# Fitting a minibinder to a toxin-binding domain

The surface this binder covers is a patch of aromatic and aliphatic side chains on helices, bordered by loops that offer a glutamate, a histidine and exposed backbone. It belongs to an antitoxin Xre/MbcA/ParS-like toxin-binding domain-containing protein from Alteromonadaceae.

Target sequence: MKVSENKRDGTYDNEVDLVEIVSGGLINKLSSPFDEVEAVRKGFPVNRIKRLESIMRWDRKAFAKFIRTTPKTLERYARDNKHLSPQVSENTLDVARLMNLGIAYFESVERWNLWLNTPHVQFNNSAPVSVLDSASGRALIKRIVLGLEYGFVA

Starting binder, 75 residues in three helices: SMSKAVQELVEKLIQQLLEIYKNIKELPKKDRILVKFLIGAFATGTEFTEEEAKEIEKEVDEVREKLKKRLAERQ

A model of the two together, with the target as the first chain:
Amino acid sequence: MKVSENKRDGTYDNEVDLVEIVSGGLINKLSSPFDEVEAVRKGFPVNRIKRLESIMRWDRKAFAKFIRTTPKTLERYARDNKHLSPQVSENTLDVARLMNLGIAYFESVERWNLWLNTPHVQFNNSAPVSVLDSASGRALIKRIVLGLEYGFVA
Amino acid sequence: SMSKAVQELVEKLIQQLLEIYKNIKELPKKDRILVKFLIGAFATGTEFTEEEAKEIEKEVDEVREKLKKRLAERQ
């Protein structure tokens, strides 16, 4: 287990929070909506978002597309320790929230990625990843995954 | 598109998976992950070859037997 485990006190698992990771801790279970607004306006540190890539096992080109930037910009900003723009930071937040939700339902990054990359009729026979770079596409994915979690399968 | 025979098998598997899901927390984690993935794939209309559907049927049968055993152990 890549998070800490408590082998002697039972079955507690550390929960990985991708939103907390990409925001450098500024957005978490205790933060307010105003804290979130402020964090996005500052922009997320680029060196923090590499953790999201690693956990999701995405390549840089795919990740850059999902948050609507380029691999070149990400590489340059990482080298210069820059923060993402507010717009790209908002996209990153939305992606991280959706990944949290998908991992919570599927309980496996591998199975979540497989589902994201499998063509589905509801996505016009394309894979869900093909619309992951769009707010409307992310909303569709979220609706489907929430339906699965709450048993609204039809 | 799937053949009529494969569509009928898939419909059977969906009903079996939904029945398993009623007791999803009783399954080992590995089996929960498989069942949840299959429900997710079927719910969005993923197409399967006949060979894939038959392999899924075998896996679902195995999970159903495990669930029956675990529920009986709770008696």

All structures and outcomes here come from computation, with nothing measured at the bench. Each trial alters the parent, the best design so far. Changed residues are always the binder's, and the residues they touch are the target's.

## Trial 1: T44N

Thr44, on helix 2, rests against Trp115, His120 and Ile144, and hydrogen bonds to His120 and the backbone of Val121. Asparagine is predicted to diminish binding sharply. The model finds no reliable placement for the binder, suggesting that a longer amide cannot replace threonine's compact hydroxyl.

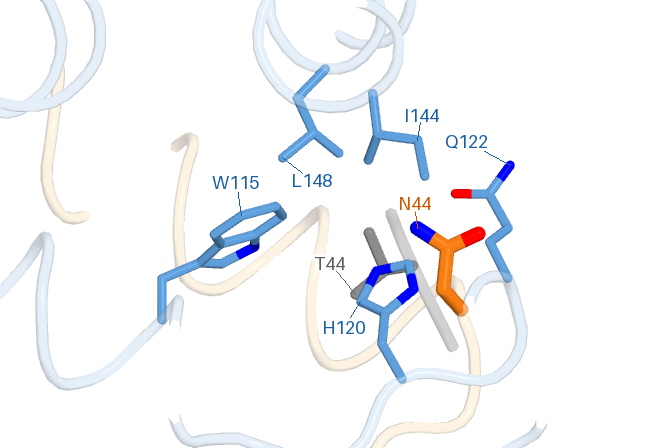
T44N near Trp115, His120 and Ile144, with the old side chain gray, the new one orange and target residues blue. Throughout, dashed lines are the polar contacts of just the one model drawn; the text counts only contacts that most of the models share.

## Trial 2: F37L

Phe37, also on helix 2, nestles among Phe106, Arg111, Leu114 and Trp115. With leucine, predicted affinity is far lower. No convincing complex forms, perhaps because this pocket needs a broad, flat ring.

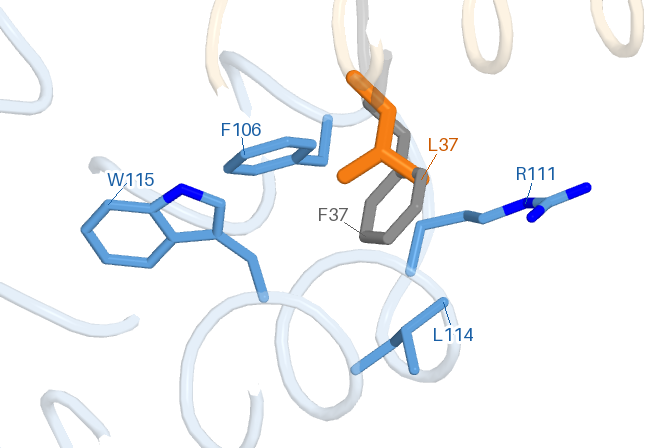
F37L among the target's Phe106, Arg111, Leu114 and Trp115.

## Trial 3: F37Y

In the same pocket, Phe37 becomes tyrosine. The change is predicted to boost binding and is carried forward. Tyr37 keeps the same partners, while the binder's Ala43 gains a backbone hydrogen bond to Gln122 and contact with Val153. The ring probably preserves the packing, and its hydroxyl may subtly reseat the helix.

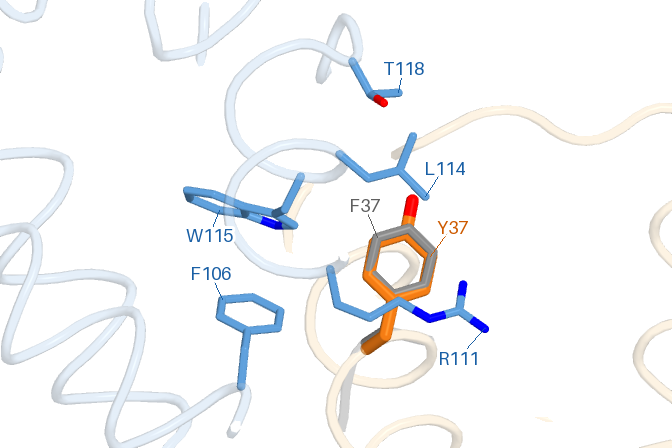
F37Y with the target's Phe106, Arg111, Leu114, Trp115 and Thr118.

## Trial 4: I14F

Ile14, on helix 1, has no lasting contact with the target. With phenylalanine the design is more likely to bind, by the model, and becomes the parent. The larger side chain reaches Phe152, plausibly burying more hydrophobic surface, and the binder's Gly45 gains a backbone hydrogen bond with Val121.

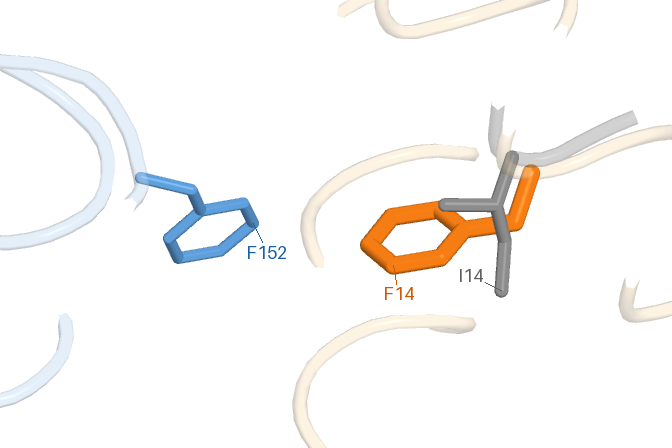
I14F beside the target's Phe152.

## Trial 5: I33L

Ile33, on helix 2, lies against Glu107, Ser108 and Arg111. Leucine leaves predicted affinity much lower, and the binder cannot be placed with confidence. Since the two residues are isomers, the fit seems to depend on where the side chain branches.

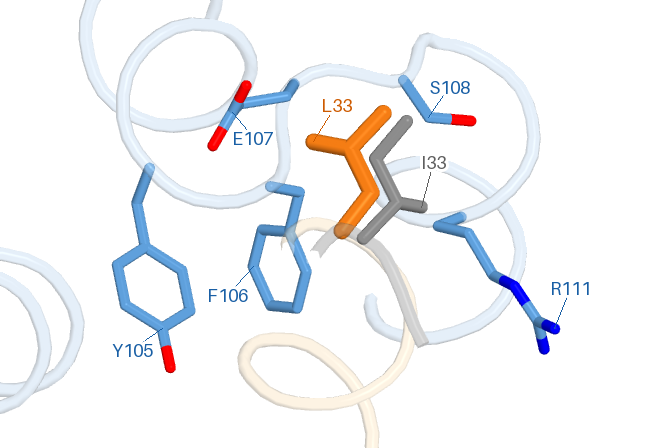
I33L laid onto the parent's pose, near the target's Glu107, Ser108 and Arg111.

## Trial 6: R32K, I33K, G40S and A43E

Along helix 2, Arg32 forms a salt bridge with Glu107, Ile33 packs beside it, and the backbones of Gly40 and Ala43 hydrogen bond to Trp115 and Gln122, respectively. Together, the changes are predicted to diminish binding greatly.

The binder docks differently: Lys32 pairs with the target's Asp13, Lys33 takes over Glu107, Ser40 meets Asn100 and Leu101, and Glu43 makes a backbone hydrogen bond to Arg97. These contacts apparently cannot make up for the original fit.

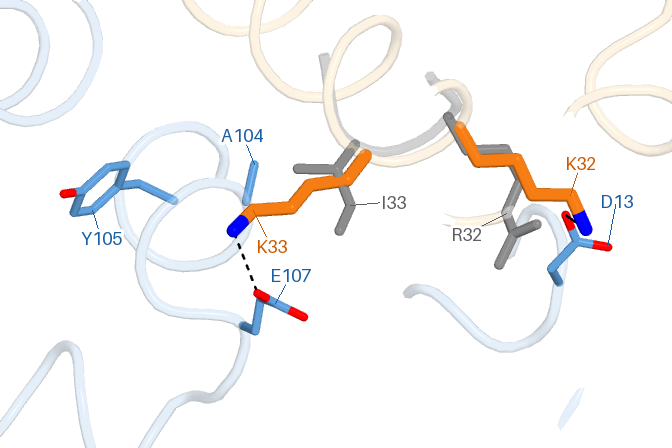
I33K and R32K near the target's Asp13 and Glu107, with the parent laid onto the new pose.

## Trial 7: G40A and A41L

Gly40 offers Trp115 a backbone hydrogen bond, and its neighbor Ala41 grazes Trp115 and His120. Predicted affinity is higher with this pair, and both changes are kept. Ala40 retains the bond and adds packing against Phe106 and Leu148, while Leu41 only brushes the surface. A methyl group filling a small hollow is a plausible explanation, though neither change is tested alone.

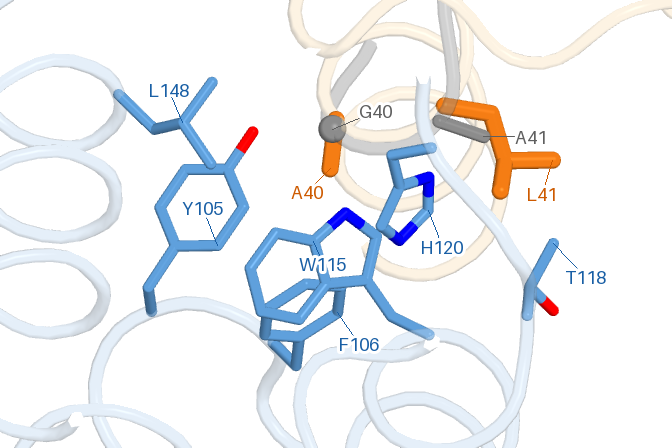
G40A and A41L with the target's Phe106, Trp115, His120 and Leu148.

## Trial 8: L27S, K29L, R32P and A40M

Leu27, in a loop, has no regular partner, and Lys29 skims the target's Asp13 and Glu107. Arg32 pairs with Glu107, while Ala40 sits against Phe106 and Leu148. By the model, this variant is far less likely to bind, and it has no dependable pose. Proline removes the charge and may distort helix 2, and methionine may overfill the hollow.

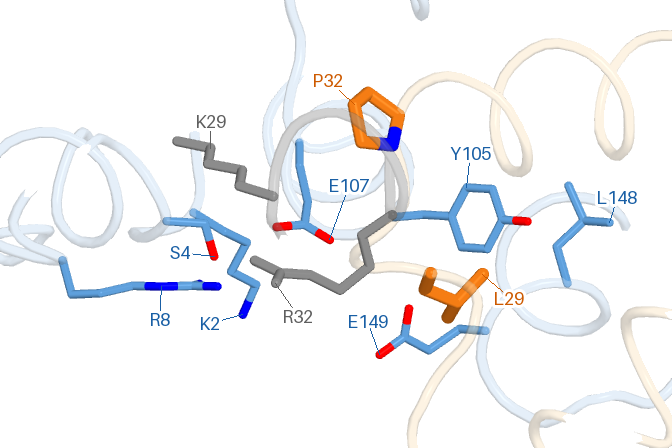
K29L and R32P laid onto the parent's pose, near the target's Arg8, Tyr105 and Glu107.

## Trial 9: K66R

Lys66, on helix 3, does not engage the target. Predicted affinity is about the same with arginine, so the parent stays. The binder's Leu18 loses contact with Val153, but Arg66 keeps the charge and remains off the interface, which probably explains the tolerance.

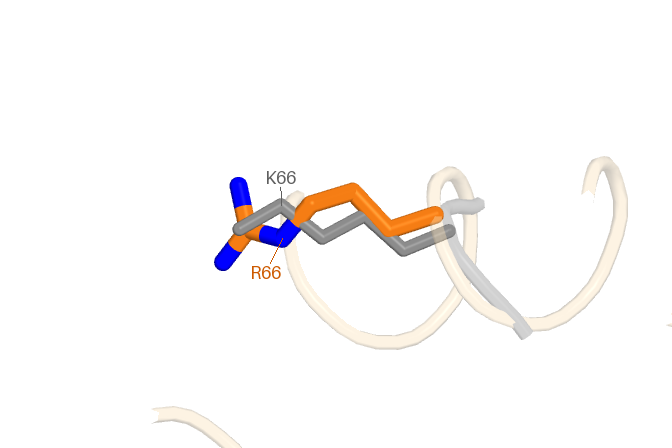
K66R, with no target residue close enough to draw.

## Trial 10: I39F and T44L

Ile39, on helix 2, lightly touches Tyr105, Leu148 and Val153. Thr44 now hydrogen bonds to Trp115 and His120, and its backbone pairs with Val121 and Gln122. The two changes are predicted to diminish binding steeply.

Phe39 packs against Leu148, Gly151 and Val153, and Leu44 occupies threonine's site without its hydrogen bonds. Losing those bonds may outweigh the added packing, although Phe39 could share the blame.

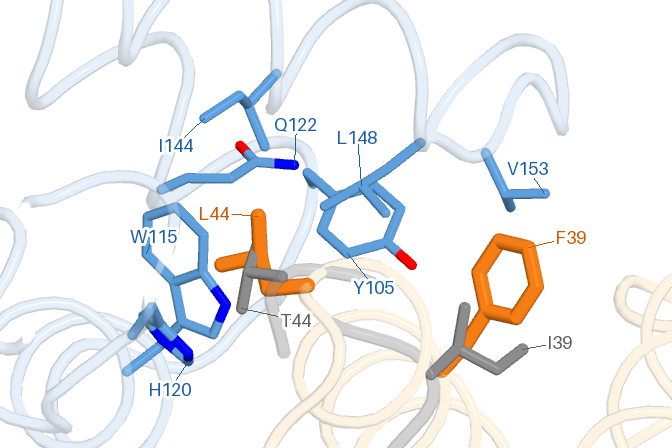
T44L and I39F with the target's Trp115, His120, Gln122, Leu148 and Val153.

## Trial 11: T44S

Thr44, bonded to Trp115 and His120, loses its methyl group. Predicted affinity is essentially unchanged, and the parent keeps threonine. Ser44 drops the hydrogen bond to His120 but holds those to Trp115 and the loop backbone, so a small hydroxyl side chain appears sufficient.

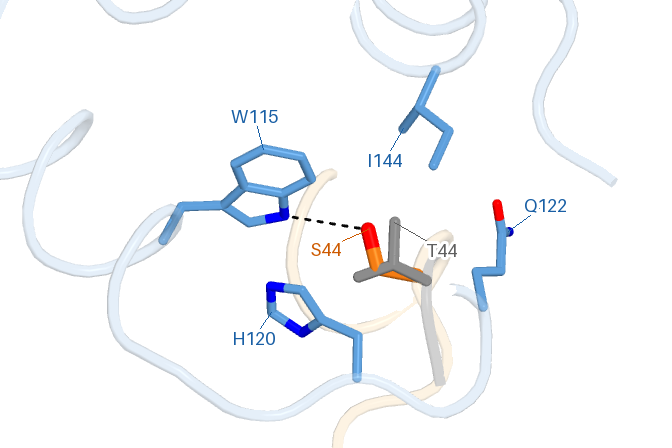
T44S beside the target's Trp115, His120 and Gln122.

## Trial 12: K29S

Lys29, early in helix 2, makes glancing contact with the target's Asp13 and Glu107. The serine variant is about as likely to bind, by the model, and is not kept. Ser29 finds no stable partner, suggesting that the lysine contributes little despite the nearby acids.

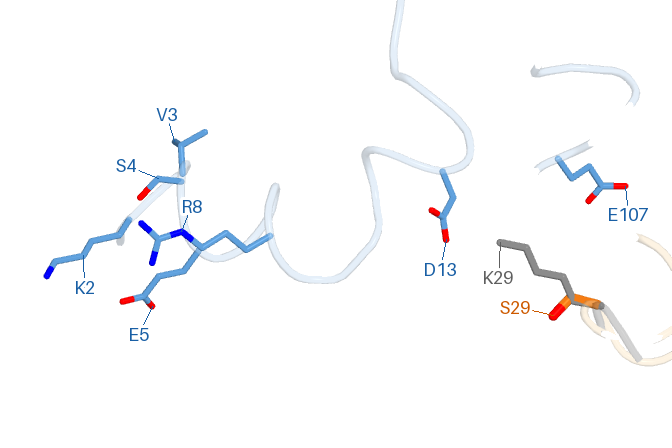
K29S near the target's Arg8, Asp13 and Glu107.

## Trial 13: P28S

Pro28, in the loop before helix 2, makes no persistent contact. Serine leaves predicted affinity roughly level, and the parent stands. Ser28 is also unengaged. Elsewhere, contacts with Phe152 appear as some with Val153 and Trp115 disappear, perhaps an even trade.

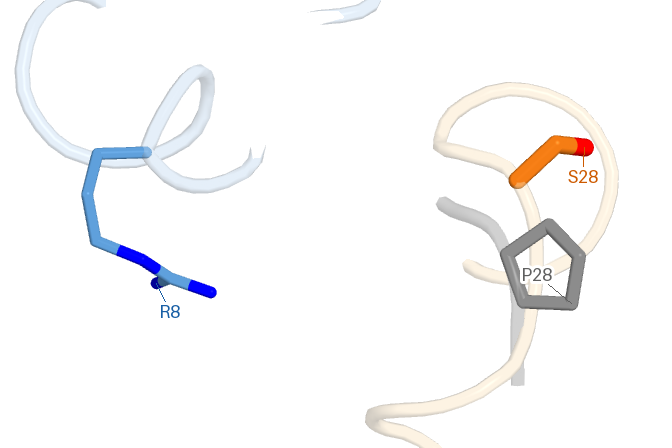
P28S near the target's Arg8.

## Trial 14: Y21F, L27K, R32K and T44Y

Tyr21, on helix 1, grazes Tyr105, Leu148 and Glu149, and Leu27 has no consistent contact. Arg32 pairs with Glu107, and Thr44 bonds to Trp115 and His120. Predicted affinity is far lower for the combination, with no credible docking. Tyrosine's bulk at position 44 is one suspect, but this trial cannot separate the four.

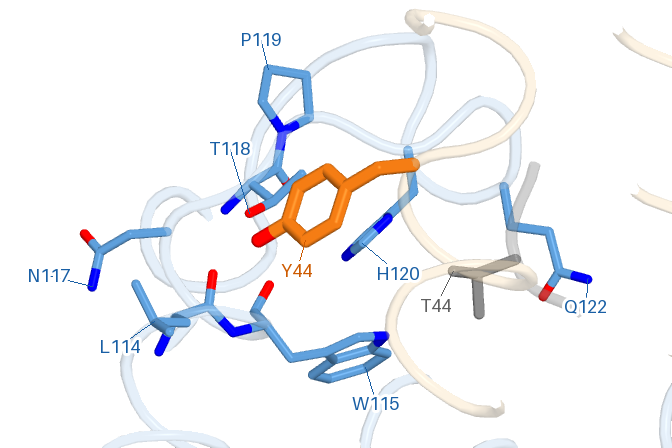
T44Y laid onto the parent's pose, near the target's Trp115, Thr118 and His120.

## Trial 15: T44Y

Here only Thr44, tucked against Trp115, His120 and Gln122, is replaced. Tyrosine is predicted to diminish binding severely, and again no clear complex emerges. This change alone could therefore account for the previous result, probably because the ring is too large for the site.

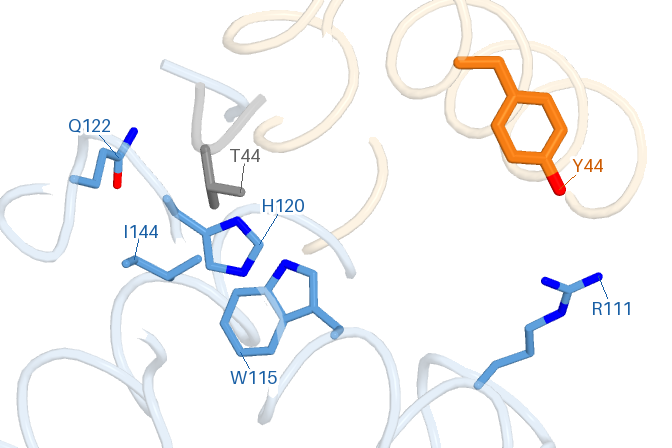
T44Y laid onto the parent's pose, among the target's Trp115, His120, Gln122 and Ile144.

## Trial 16: F14L and A40K

In the current parent, Phe14 leans on Val153, and Ala40 on Phe106 and Leu148. The model makes this variant much less likely to bind and cannot settle on a pose. A long, charged lysine in a small hydrophobic hollow seems the likelier cause, though losing the ring may also matter.

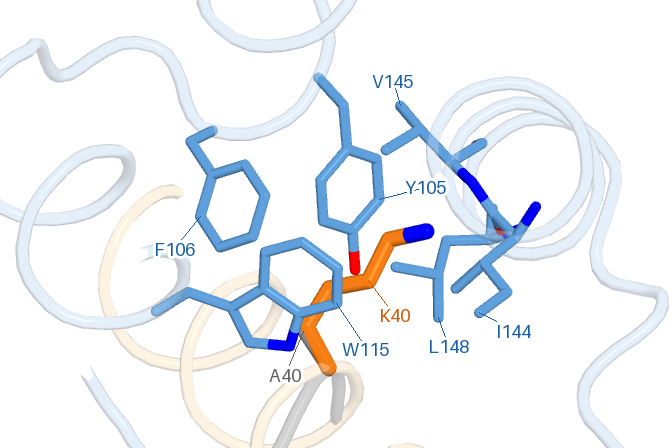
A40K laid onto the parent's pose, near the target's Phe106, Trp115 and Leu148.

## Trial 17: Y21R, L41A, K66R and R74L

Tyr21 skirts Tyr105, Leu148 and Glu149, and Leu41 brushes Trp115, Thr118 and His120. Lys66 and Arg74, on helix 3, lie off the interface. The set is predicted to boost binding and becomes the parent.

Arg21 rests on Gly151, Ala41 just reaches Trp115, and Arg66 and Leu74 stay unengaged. The binder's Ala40 loses its hydrogen bond to Trp115. These contacts do not clearly explain the gain, but leucine at position 41 appears dispensable.

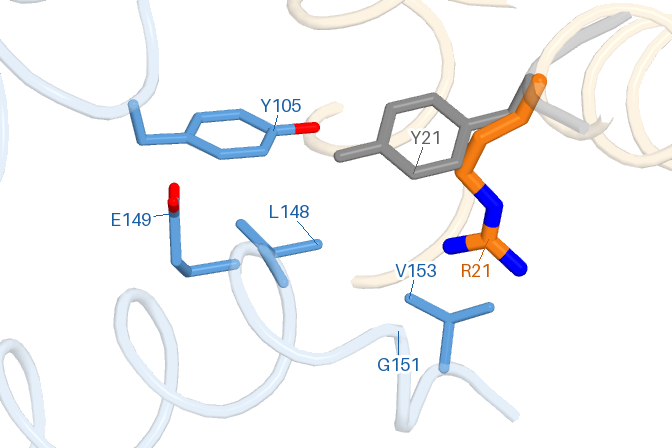
Y21R near the target's Tyr105, Glu149 and Gly151.

## The best design

The top-ranked design carries I14F, Y21R, F37Y, G40A, K66R and R74L, and its predicted affinity is far higher than the starting binder's.

Its sequence: SMSKAVQELVEKLFQQLLEIRKNIKELPKKDRILVKYLIAAFATGTEFTEEEAKEIEKEVDEVRERLKKRLAELQ

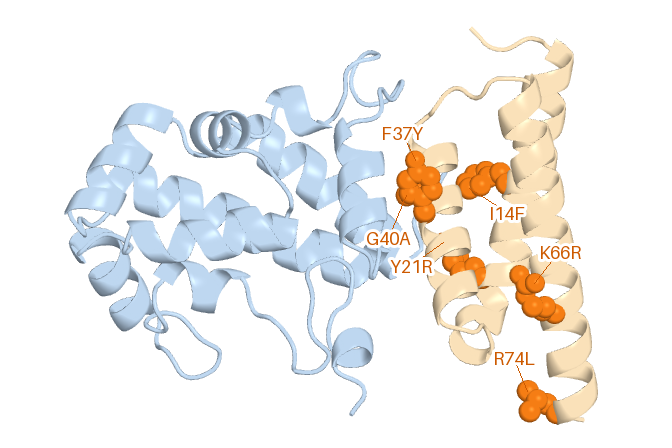
The whole complex, with the target pale blue, the binder pale orange and side chains that differ from the start as orange spheres.

## What this target wants

The predictions favor an interface carried by the binder's helix 2. Position 37 suits an aromatic ring, preferably tyrosine, against the target's Phe106 and Trp115. Position 44 suits threonine or serine, with its backbone paired to the target's Val121 and Gln122. Position 33 prefers isoleucine, and alanine fits at 40. The binder's Arg32 and Lys36 supply positive charge for the target's Glu107, though neither is tested alone. On helix 1, phenylalanine at 14 extends the hydrophobic contact, while positions 28, 29 and 66 tolerate the single changes tried.

The predictions argue against leucine at 33 or 37 and asparagine or tyrosine at 44. Leucine at 44, proline at 32 and long side chains at 40 also look risky, although that evidence comes only from combined changes.